# Fitting a nanobody to a DUF1027 domain-containing protein

How can a binder cover nonpolar side chains while accommodating the polar groups between them? That was the problem posed by this site on a DUF1027 domain-containing protein from Bacilli, where valines, leucines and tyrosines lay among charged residues and backbone groups. All structures and binding outcomes here were computed, not measured.

Target sequence: MTEPANSAETLHTPAHRVVQLKEDLIQIDDVSYQVVTNHKDGFQADALGDSFVTLLSKYDYIVGDWGFDQLRLRGFYADGHRHANRDQYISTLADYLYEFCNFGCAYFVLAKVPMTPGQQLN

Starting nanobody: QWQLVESGGGLVQAGGSLRLSCTASGFTSEIIMMGWYRQTAGNEREWVAFIFGTGYAEYADSVKGRFTISRDNAKNTVYLQMNSLKPEDTAVYYCATLTYDYRAGLSWGQGTPVTVSS

Backbone model:
């Protein structure tokens, strides 16, 4: 079906609002994430908001890649997560990128942060 | 080629502390994260902690509050400060890296033994 271009007044209403709190800290639907990898500037807040689904909030990490002309999101768990299959562990990220995100693909990694964002020091 | 060189293991009494270090060299592509796993005889390697280039760190539940992972970007070195050690922390500790250009997942160091006596 033809998806109508809305009037200029309503053109960009993402399904989920992404608020950038600081350079490497964002919030999606009141859940905070740190941008822990931003390869080739793959992180784009508006595209993330358009592609995000609430189910992703259960994972420890969200990886976004631009292997094709559209942003693709996939959740991963920390390697100690008891409910995860081995292919869902964050340590398998490189295998995922080689299979689904061609060499040189832009991508980013979000880590879900608990309740005290922005307190980490380098 | 590439190397991961671990140090700092040893024998320590329960309640004591140790600091492990691991220096990475010779990697030709971006290291996505560095971390530590540990292994006891007859068991799979168990994840302990990871740290990303931004300094974001994550820990296994069994070590949260007792262990701290940190890094020195200038030296490409990761550290694991282990406090309040328990006999169940006894294991061979392995440094691990995840790089973009490897399909085999993690790259591993040689391991450094840690023994916590009661």

Numbering runs sequentially along each chain, not by an antibody scheme. At the start, the binder's CDR2 lay against the target strands carrying Val36 and Tyr61, while CDR3 reached target Ser91, Ala94 and Leu97. CDR1 met target His39 and Ile90, and the framework made polar contacts with target Asp79 and Arg86. Each variant was made from, and compared with, the parent sequence, meaning the best design up to that point.

## 1. p.Glu58Tyr

Judged against the parent sequence, the p.Glu58Tyr variant's predicted hold on the target was looser. In CDR2, Glu58 had only grazed target Tyr61. With tyrosine, the binder could not be placed reliably, perhaps because there was little room for a ring. The swap was dropped.

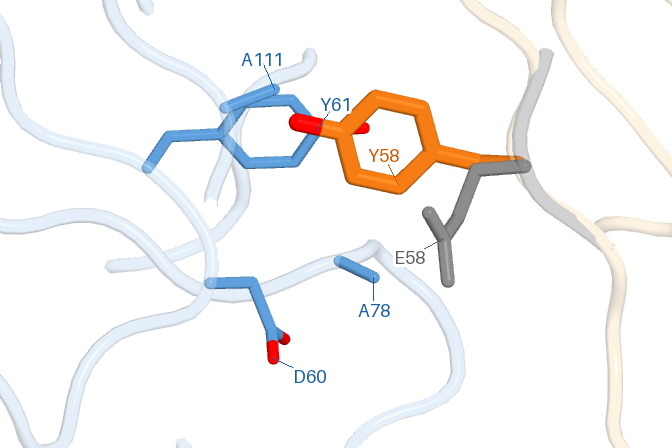
The p.Glu58Tyr swap overlaid on the parent pose, with the old side chain gray, the new one orange, and target Asp60, Tyr61, Ala78 and Ala111 blue. Throughout, dashed lines are the polar contacts of just the one model drawn; the text goes by what most predictions agree on, which may be fewer bonds.

## 2. p.Met33Phe

With p.Met33Phe, modelled binding improved. Met33 of CDR1 had rested against target Ile90, and phenylalanine kept that contact while also reaching target Ser91. A broad, rigid ring probably covered this loop better than a flexible chain. This variant became the parent sequence.

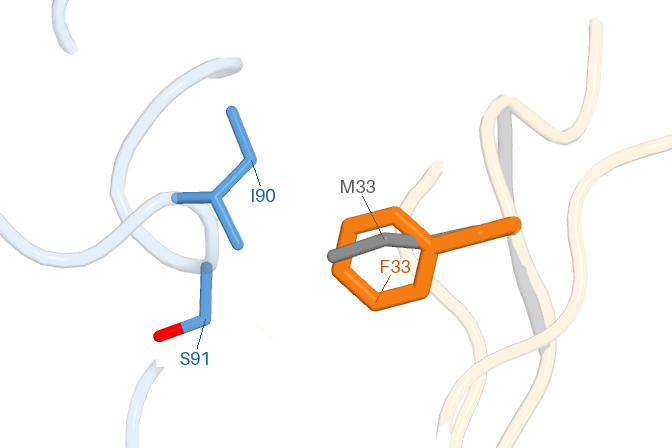
The p.Met33Phe swap beside target Ile90 and Ser91.

## 3. p.Tyr100Ile

The computed effect of p.Tyr100Ile was that binding got neither stronger nor weaker. Tyr100 of CDR3 had touched target Leu97 and hydrogen-bonded to the backbone of target Cys101. Isoleucine lost that bond but lay against target Leu97 and Tyr107, so nonpolar contact may have compensated. Tyr100 stayed.

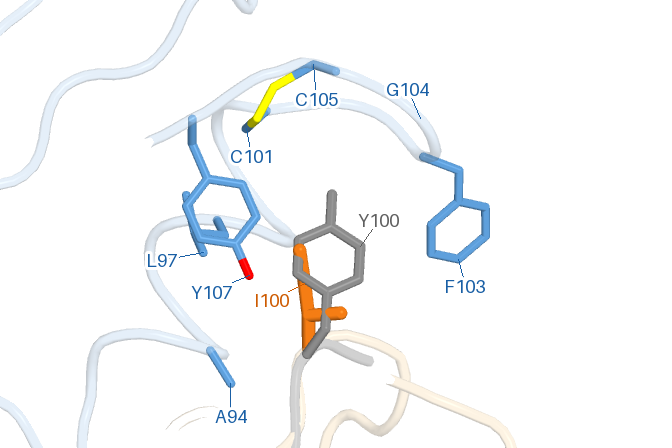
The p.Tyr100Ile swap among target residues including Leu97, Cys101 and Tyr107.

## 4. p.Gly55Asn

In predicted binding, the p.Gly55Asn variant was severely impaired. Gly55 of CDR2 had no lasting contact with the target, and the variant gave no dependable pose, so contacts did not explain the loss. The loop may need a backbone conformation that glycine adopts most easily. Gly55 was kept.

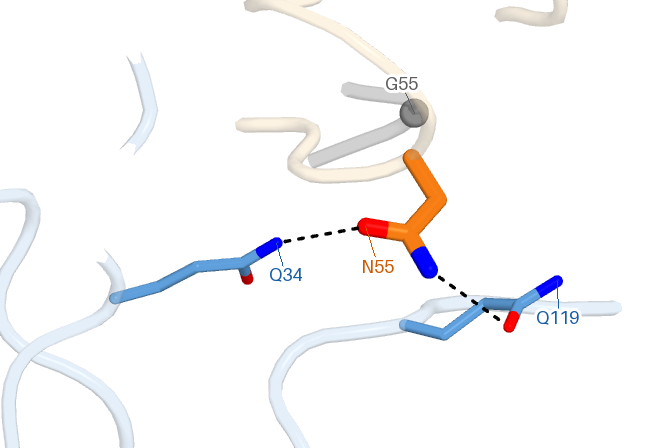
The p.Gly55Asn swap with target Gln34 and Gln119.

## 5. p.Leu98Phe

When the binder was modified by p.Leu98Phe, its predicted affinity fell sharply. Leu98 of CDR3 had sat against target Ser91 and Ala94, whereas the variant's placement was uncertain. Such small target residues let a partner approach the backbone closely, and a ring may have been too bulky there. The swap was discarded.

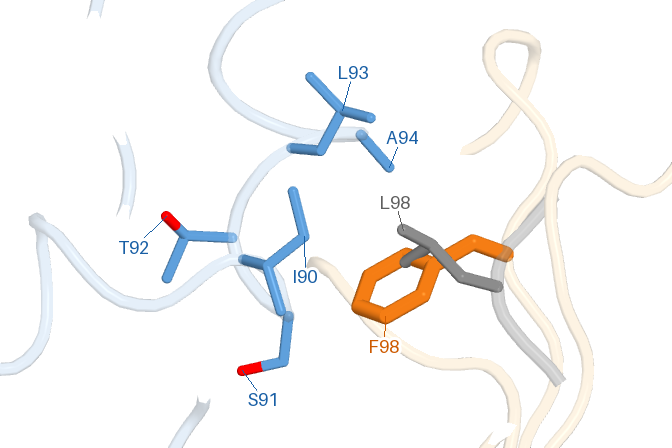
The p.Leu98Phe swap beside the target stretch from Ile90 to Ala94.

## 6. p.Phe50Met

The p.Phe50Met variant's affinity was predicted to rise above that of the parent sequence. Phe50 of CDR2 had contacted target Asp79 and Ile90, and methionine kept only Ile90. Elsewhere, binder Leu98 gained target Leu93, and binder Trp47 lost target Gly80. A slimmer, flexible chain may have suited the isoleucine without crowding the charged aspartate. Met50 was carried forward with Phe33.

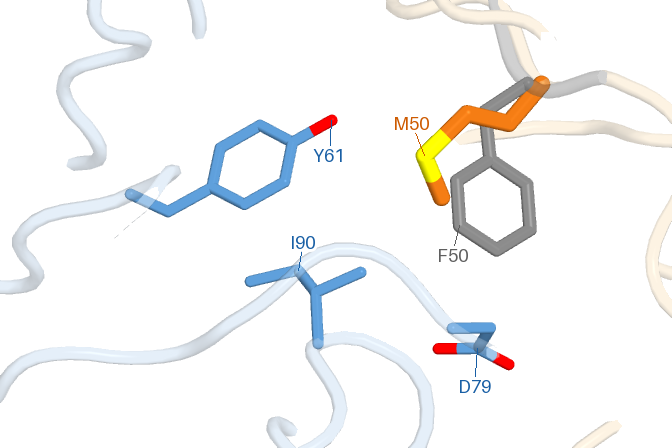
The p.Phe50Met swap with target Tyr61, Asp79 and Ile90.

## 7. p.Phe52Met

Compared with the parent sequence, p.Phe52Met had a far looser modelled hold on the target. Phe52 of CDR2 had spanned target Val36 and Tyr61, but methionine yielded no trustworthy arrangement of the complex. Since both side chains are nonpolar, the ring's shape probably mattered. Phe52 remained.

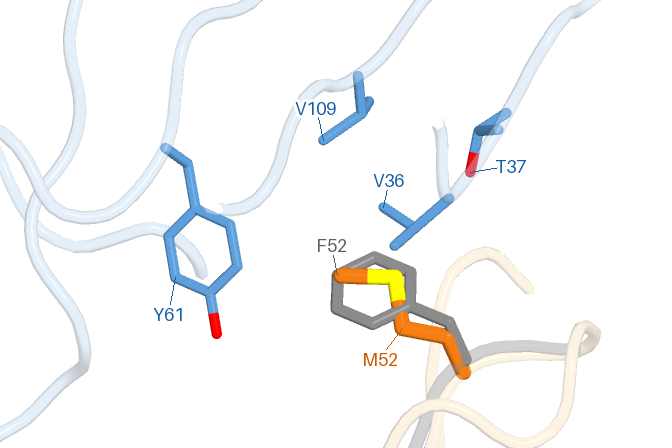
The p.Phe52Met swap near target Val36, Thr37, Tyr61 and Val109.

## 8. p.Glu30Gln

Following p.Glu30Gln, computed binding worsened. Both side chains at this CDR1 position hydrogen-bonded to target His39, and binder Tyr100 even gained a bond to the backbone of target Asn102. The contacts alone therefore gave no explanation, though a charged carboxylate may partner histidine better than a neutral amide does. Glu30 was retained.

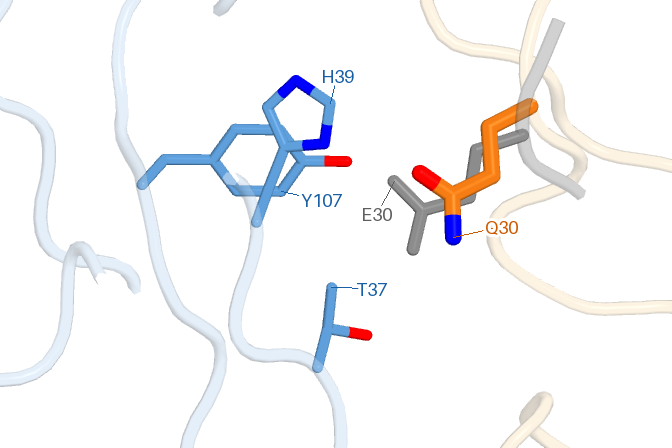
The p.Glu30Gln swap with target Thr37, His39 and Tyr107.

## 9. p.Tyr56Glu

The expected effect of p.Tyr56Glu was much weaker binding. Tyr56 of CDR2 had covered target Gln34, Val36, Ala111 and Val113, and the variant could not be positioned with confidence. Glutamate presumably offered this largely nonpolar patch less surface, along with a charge that is costly to remove from water. The swap was dropped.

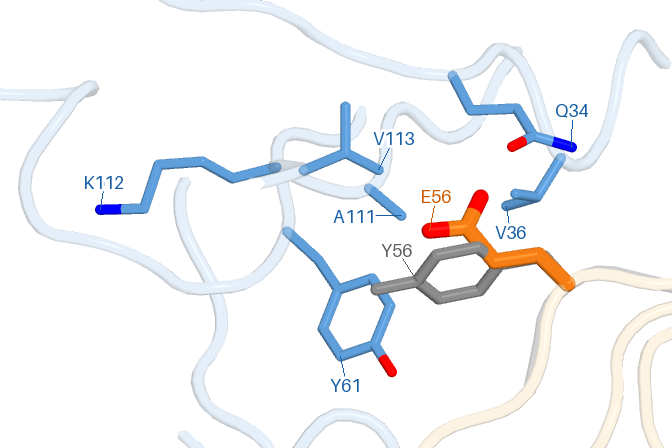
The p.Tyr56Glu swap overlaid on the parent pose, near target Gln34, Val36, Ala111 and Val113.

## 10. p.Glu58Ser

In modelled binding, the p.Glu58Ser variant was greatly improved. Serine, like glutamate, only brushed target Tyr61, and binder Phe33 lost its contact with target Ile90, so no new contact accounted for the gain. Given tyrosine's poor showing here, relief from bulk seemed plausible, perhaps helped by removing the charge. Ser58 joined Phe33 and Met50 in the parent sequence.

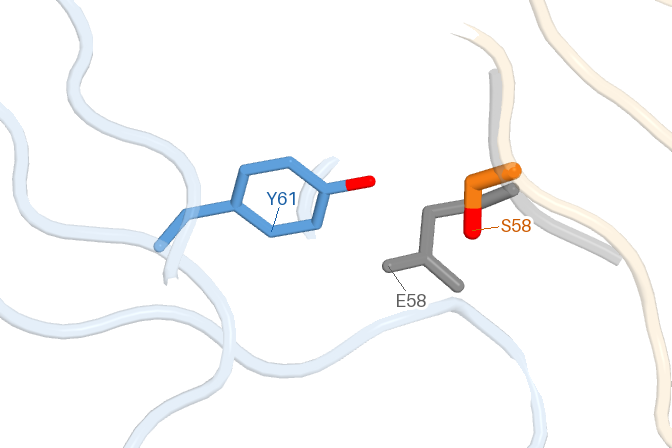
The p.Glu58Ser swap beside target Tyr61.

## 11. p.Leu98His

Once the binder carried p.Leu98His, its computed affinity fell steeply. Histidine kept leucine's contacts with target Ser91 and Ala94 and added hydrogen bonds to their backbone, while binder Tyr100 lost its bond to target Cys101. The new bonds may not have repaid the cost of burying a polar ring where leucine had fitted. Leu98 stayed.

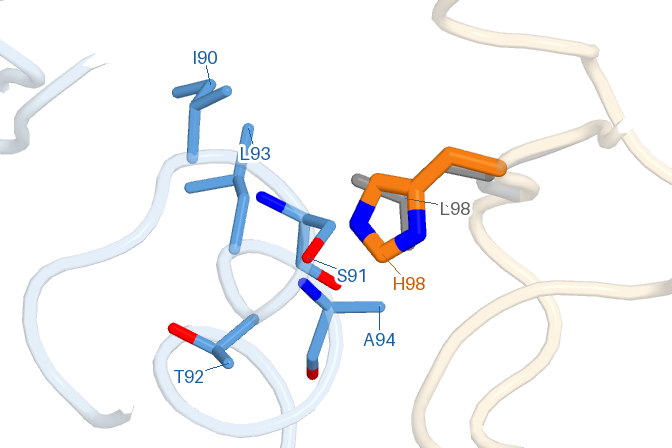
The p.Leu98His swap along target Ile90 to Ala94.

## 12. p.Ser58Gly

The p.Ser58Gly variant's predicted affinity stayed about level with that of the parent sequence. Serine's faint contact with target Tyr61 disappeared, binder Met50 moved from target Ile90 to Tyr61, and binder Phe33 regained Ile90. This suggested that smallness mattered more at position 58 than the hydroxyl did. Ser58 was kept.

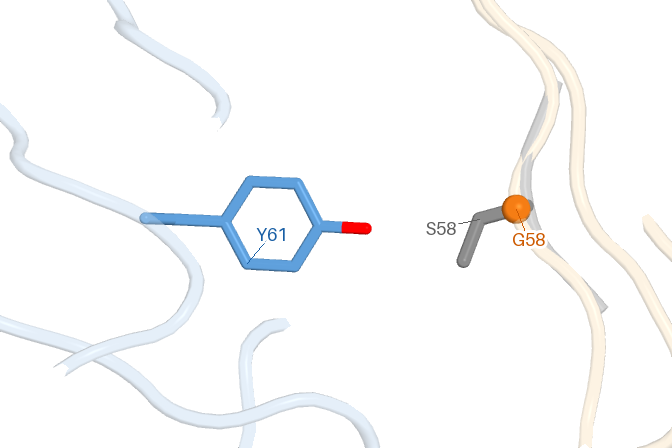
The p.Ser58Gly swap next to target Tyr61.

## 13. p.Thr54Ser

Set against the parent sequence, the p.Thr54Ser variant's computed hold was neither firmer nor looser. Thr54 of CDR2 had leaned on target Val36. Serine did so too and added a hydrogen bond to that residue's backbone, which may merely have replaced a bond to water. The swap was not adopted.

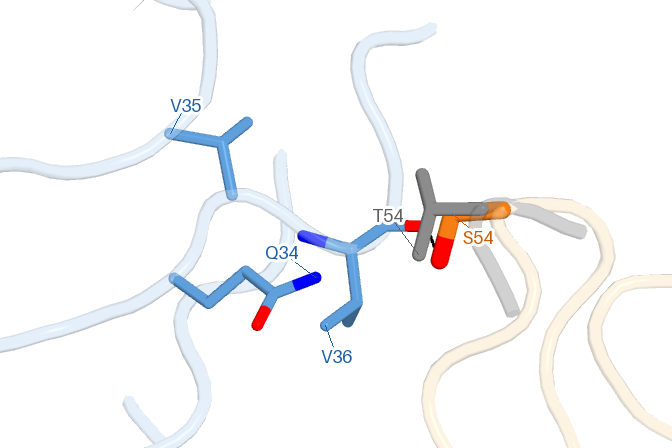
The p.Thr54Ser swap with target Gln34, Val35 and Val36.

## 14. p.Ile32Leu

With p.Ile32Leu, predicted binding worsened. Ile32 of CDR1 had touched target Leu93. Leucine reached target Tyr107 as well, and binder Phe33 regained target Ile90, so the contacts left the loss unexplained. Isoleucine's branch near the backbone may have supported the loop's shape better. Ile32 remained.

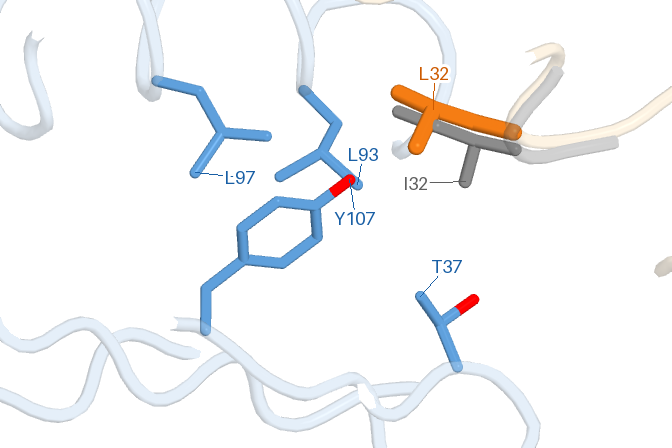
The p.Ile32Leu swap among target Thr37, Leu93, Leu97 and Tyr107.

## 15. p.Phe52Gln

The modelled effect of p.Phe52Gln was far weaker binding. Without the ring that had met target Val36 and Tyr61, no reliable pose emerged. Glutamine resembles methionine in length and flexibility but is polar, so their shared result pointed to the missing ring more than to polarity. The swap was discarded.

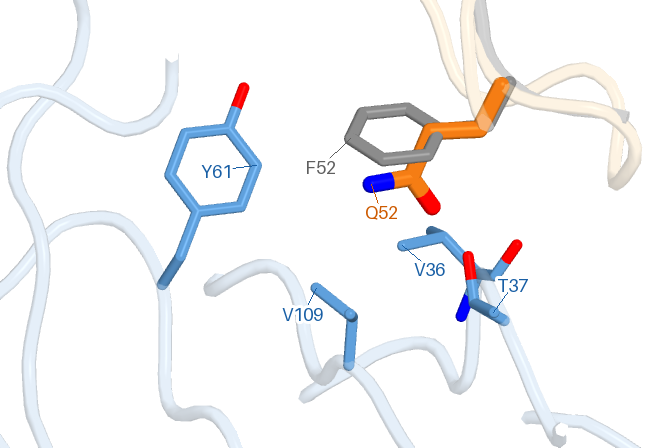
The p.Phe52Gln swap overlaid on the parent pose, with target Val36, Thr37, Tyr61 and Val109.

## 16. p.Leu98Val

In computed binding, the p.Leu98Val variant was impaired. Valine still met target Ser91 and Ala94. Binder Phe33 shifted from target Ser91 to Ile90, binder Phe52 gained target Val109, and the backbone of binder Gly105 hydrogen-bonded to target Asp95. These additions did not explain a loss, but valine may have underfilled a space that rings fitted even less well. Leu98 was retained.

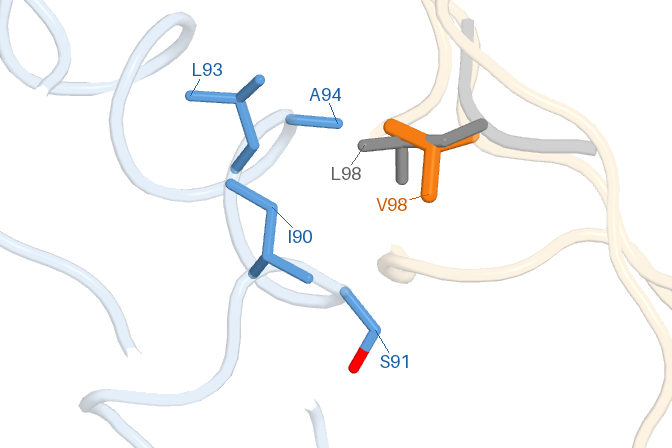
The p.Leu98Val swap near target Ile90, Ser91, Leu93 and Ala94.

## 17. p.Thr54Gln

When p.Thr54Gln was introduced, the binder's expected affinity held steady. Glutamine preserved the contact with target Val36 and hydrogen-bonded to the backbone of target Val35. As with serine, the extra bond brought no evident benefit, suggesting a position tolerant of different neutral polar side chains. Thr54 stayed.

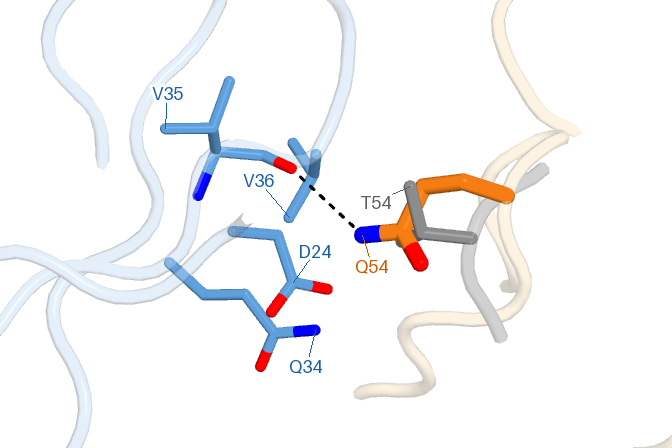
The p.Thr54Gln swap with target Asp24, Gln34, Val35 and Val36.

## 18. p.Tyr102Gly

The p.Tyr102Gly variant's affinity was predicted to roughly match that of the parent sequence. Tyr102 of CDR3 had made no persistent contact, and glycine only skimmed target Tyr98 and Phe103. Binder Tyr100 gained a hydrogen bond to the backbone of target Leu97, and the backbone of binder Gly105 gained one to target Asp95. The ring at 102 seemed dispensable, but the swap was not carried forward.

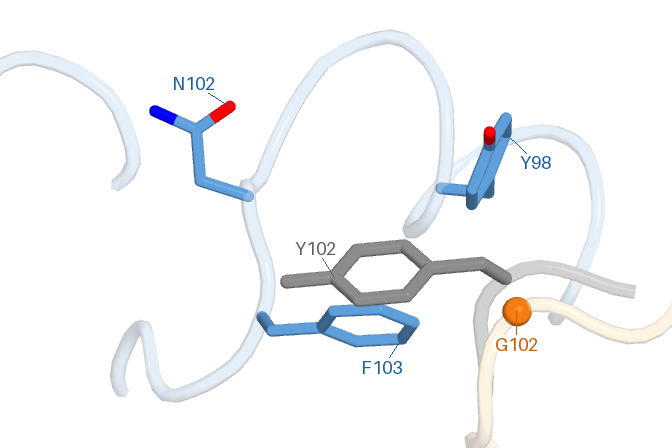
The p.Tyr102Gly swap near target Tyr98, Asn102 and Phe103.

## 19. p.Phe52Leu

Judged against the parent sequence, the p.Phe52Leu variant's predicted hold was much looser. Phenylalanine had lain against target Val36 and Tyr61, while leucine left the binder's placement unresolved. Even a branched, nonpolar side chain apparently could not replace the flat aromatic face. Phe52 was kept.

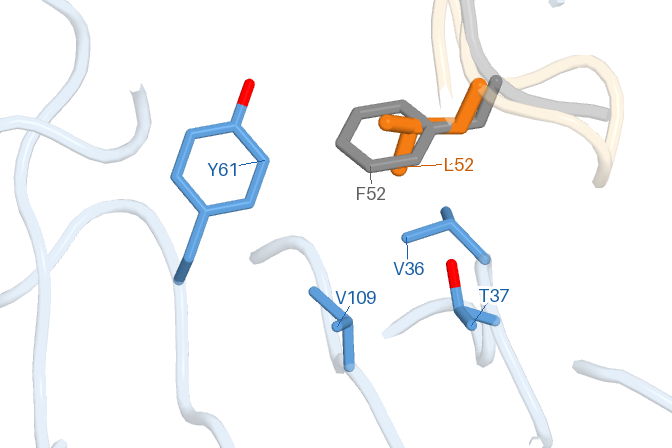
The p.Phe52Leu swap overlaid on the parent pose, beside target Val36, Thr37, Tyr61 and Val109.

## What this target wants from a binder

The best design of the series was p.Met33Phe/p.Phe50Met/p.Glu58Ser. It was predicted to bind far better than the start, with a confidently modelled interface.

Final sequence: QWQLVESGGGLVQAGGSLRLSCTASGFTSEIIFMGWYRQTAGNEREWVAMIFGTGYASYADSVKGRFTISRDNAKNTVYLQMNSLKPEDTAVYYCATLTYDYRAGLSWGQGTPVTVSS

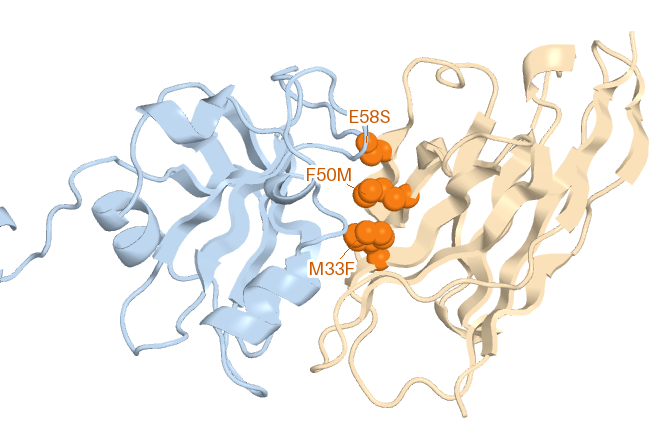
The whole final complex, with the target pale blue, the binder pale orange and the side chains that differ from the start as orange spheres.

On the target's strands, the predictions favored aromatic binder residues: Phe52 against target Val36 and Tyr61, and Tyr56 across target Gln34, Val36, Ala111 and Val113. Along target Ile90 to Ala94, they favored nonpolar side chains of particular shapes, namely the binder's Ile32, Phe33, Met50 and Leu98. They also preferred glutamate at binder position 30, facing target His39, glycine at 55, and a small, uncharged residue at 58.

In the final model, binder Tyr37 hydrogen-bonded to target Asp79, binder Glu44 formed a salt bridge with target Arg86, and binder Trp47 and Leu106 added packing, but none of these was varied. Binder positions 54, 100 and 102 tolerated the swaps tried.

The predictions argued against removing the binder's ring at 52, putting an acid at 56, replacing glycine at 55 with asparagine, having bulk at 58, or placing a ring or a shorter branch at 98. Overall, they favored side chains of suitable size and shape over those that simply added hydrogen bonds.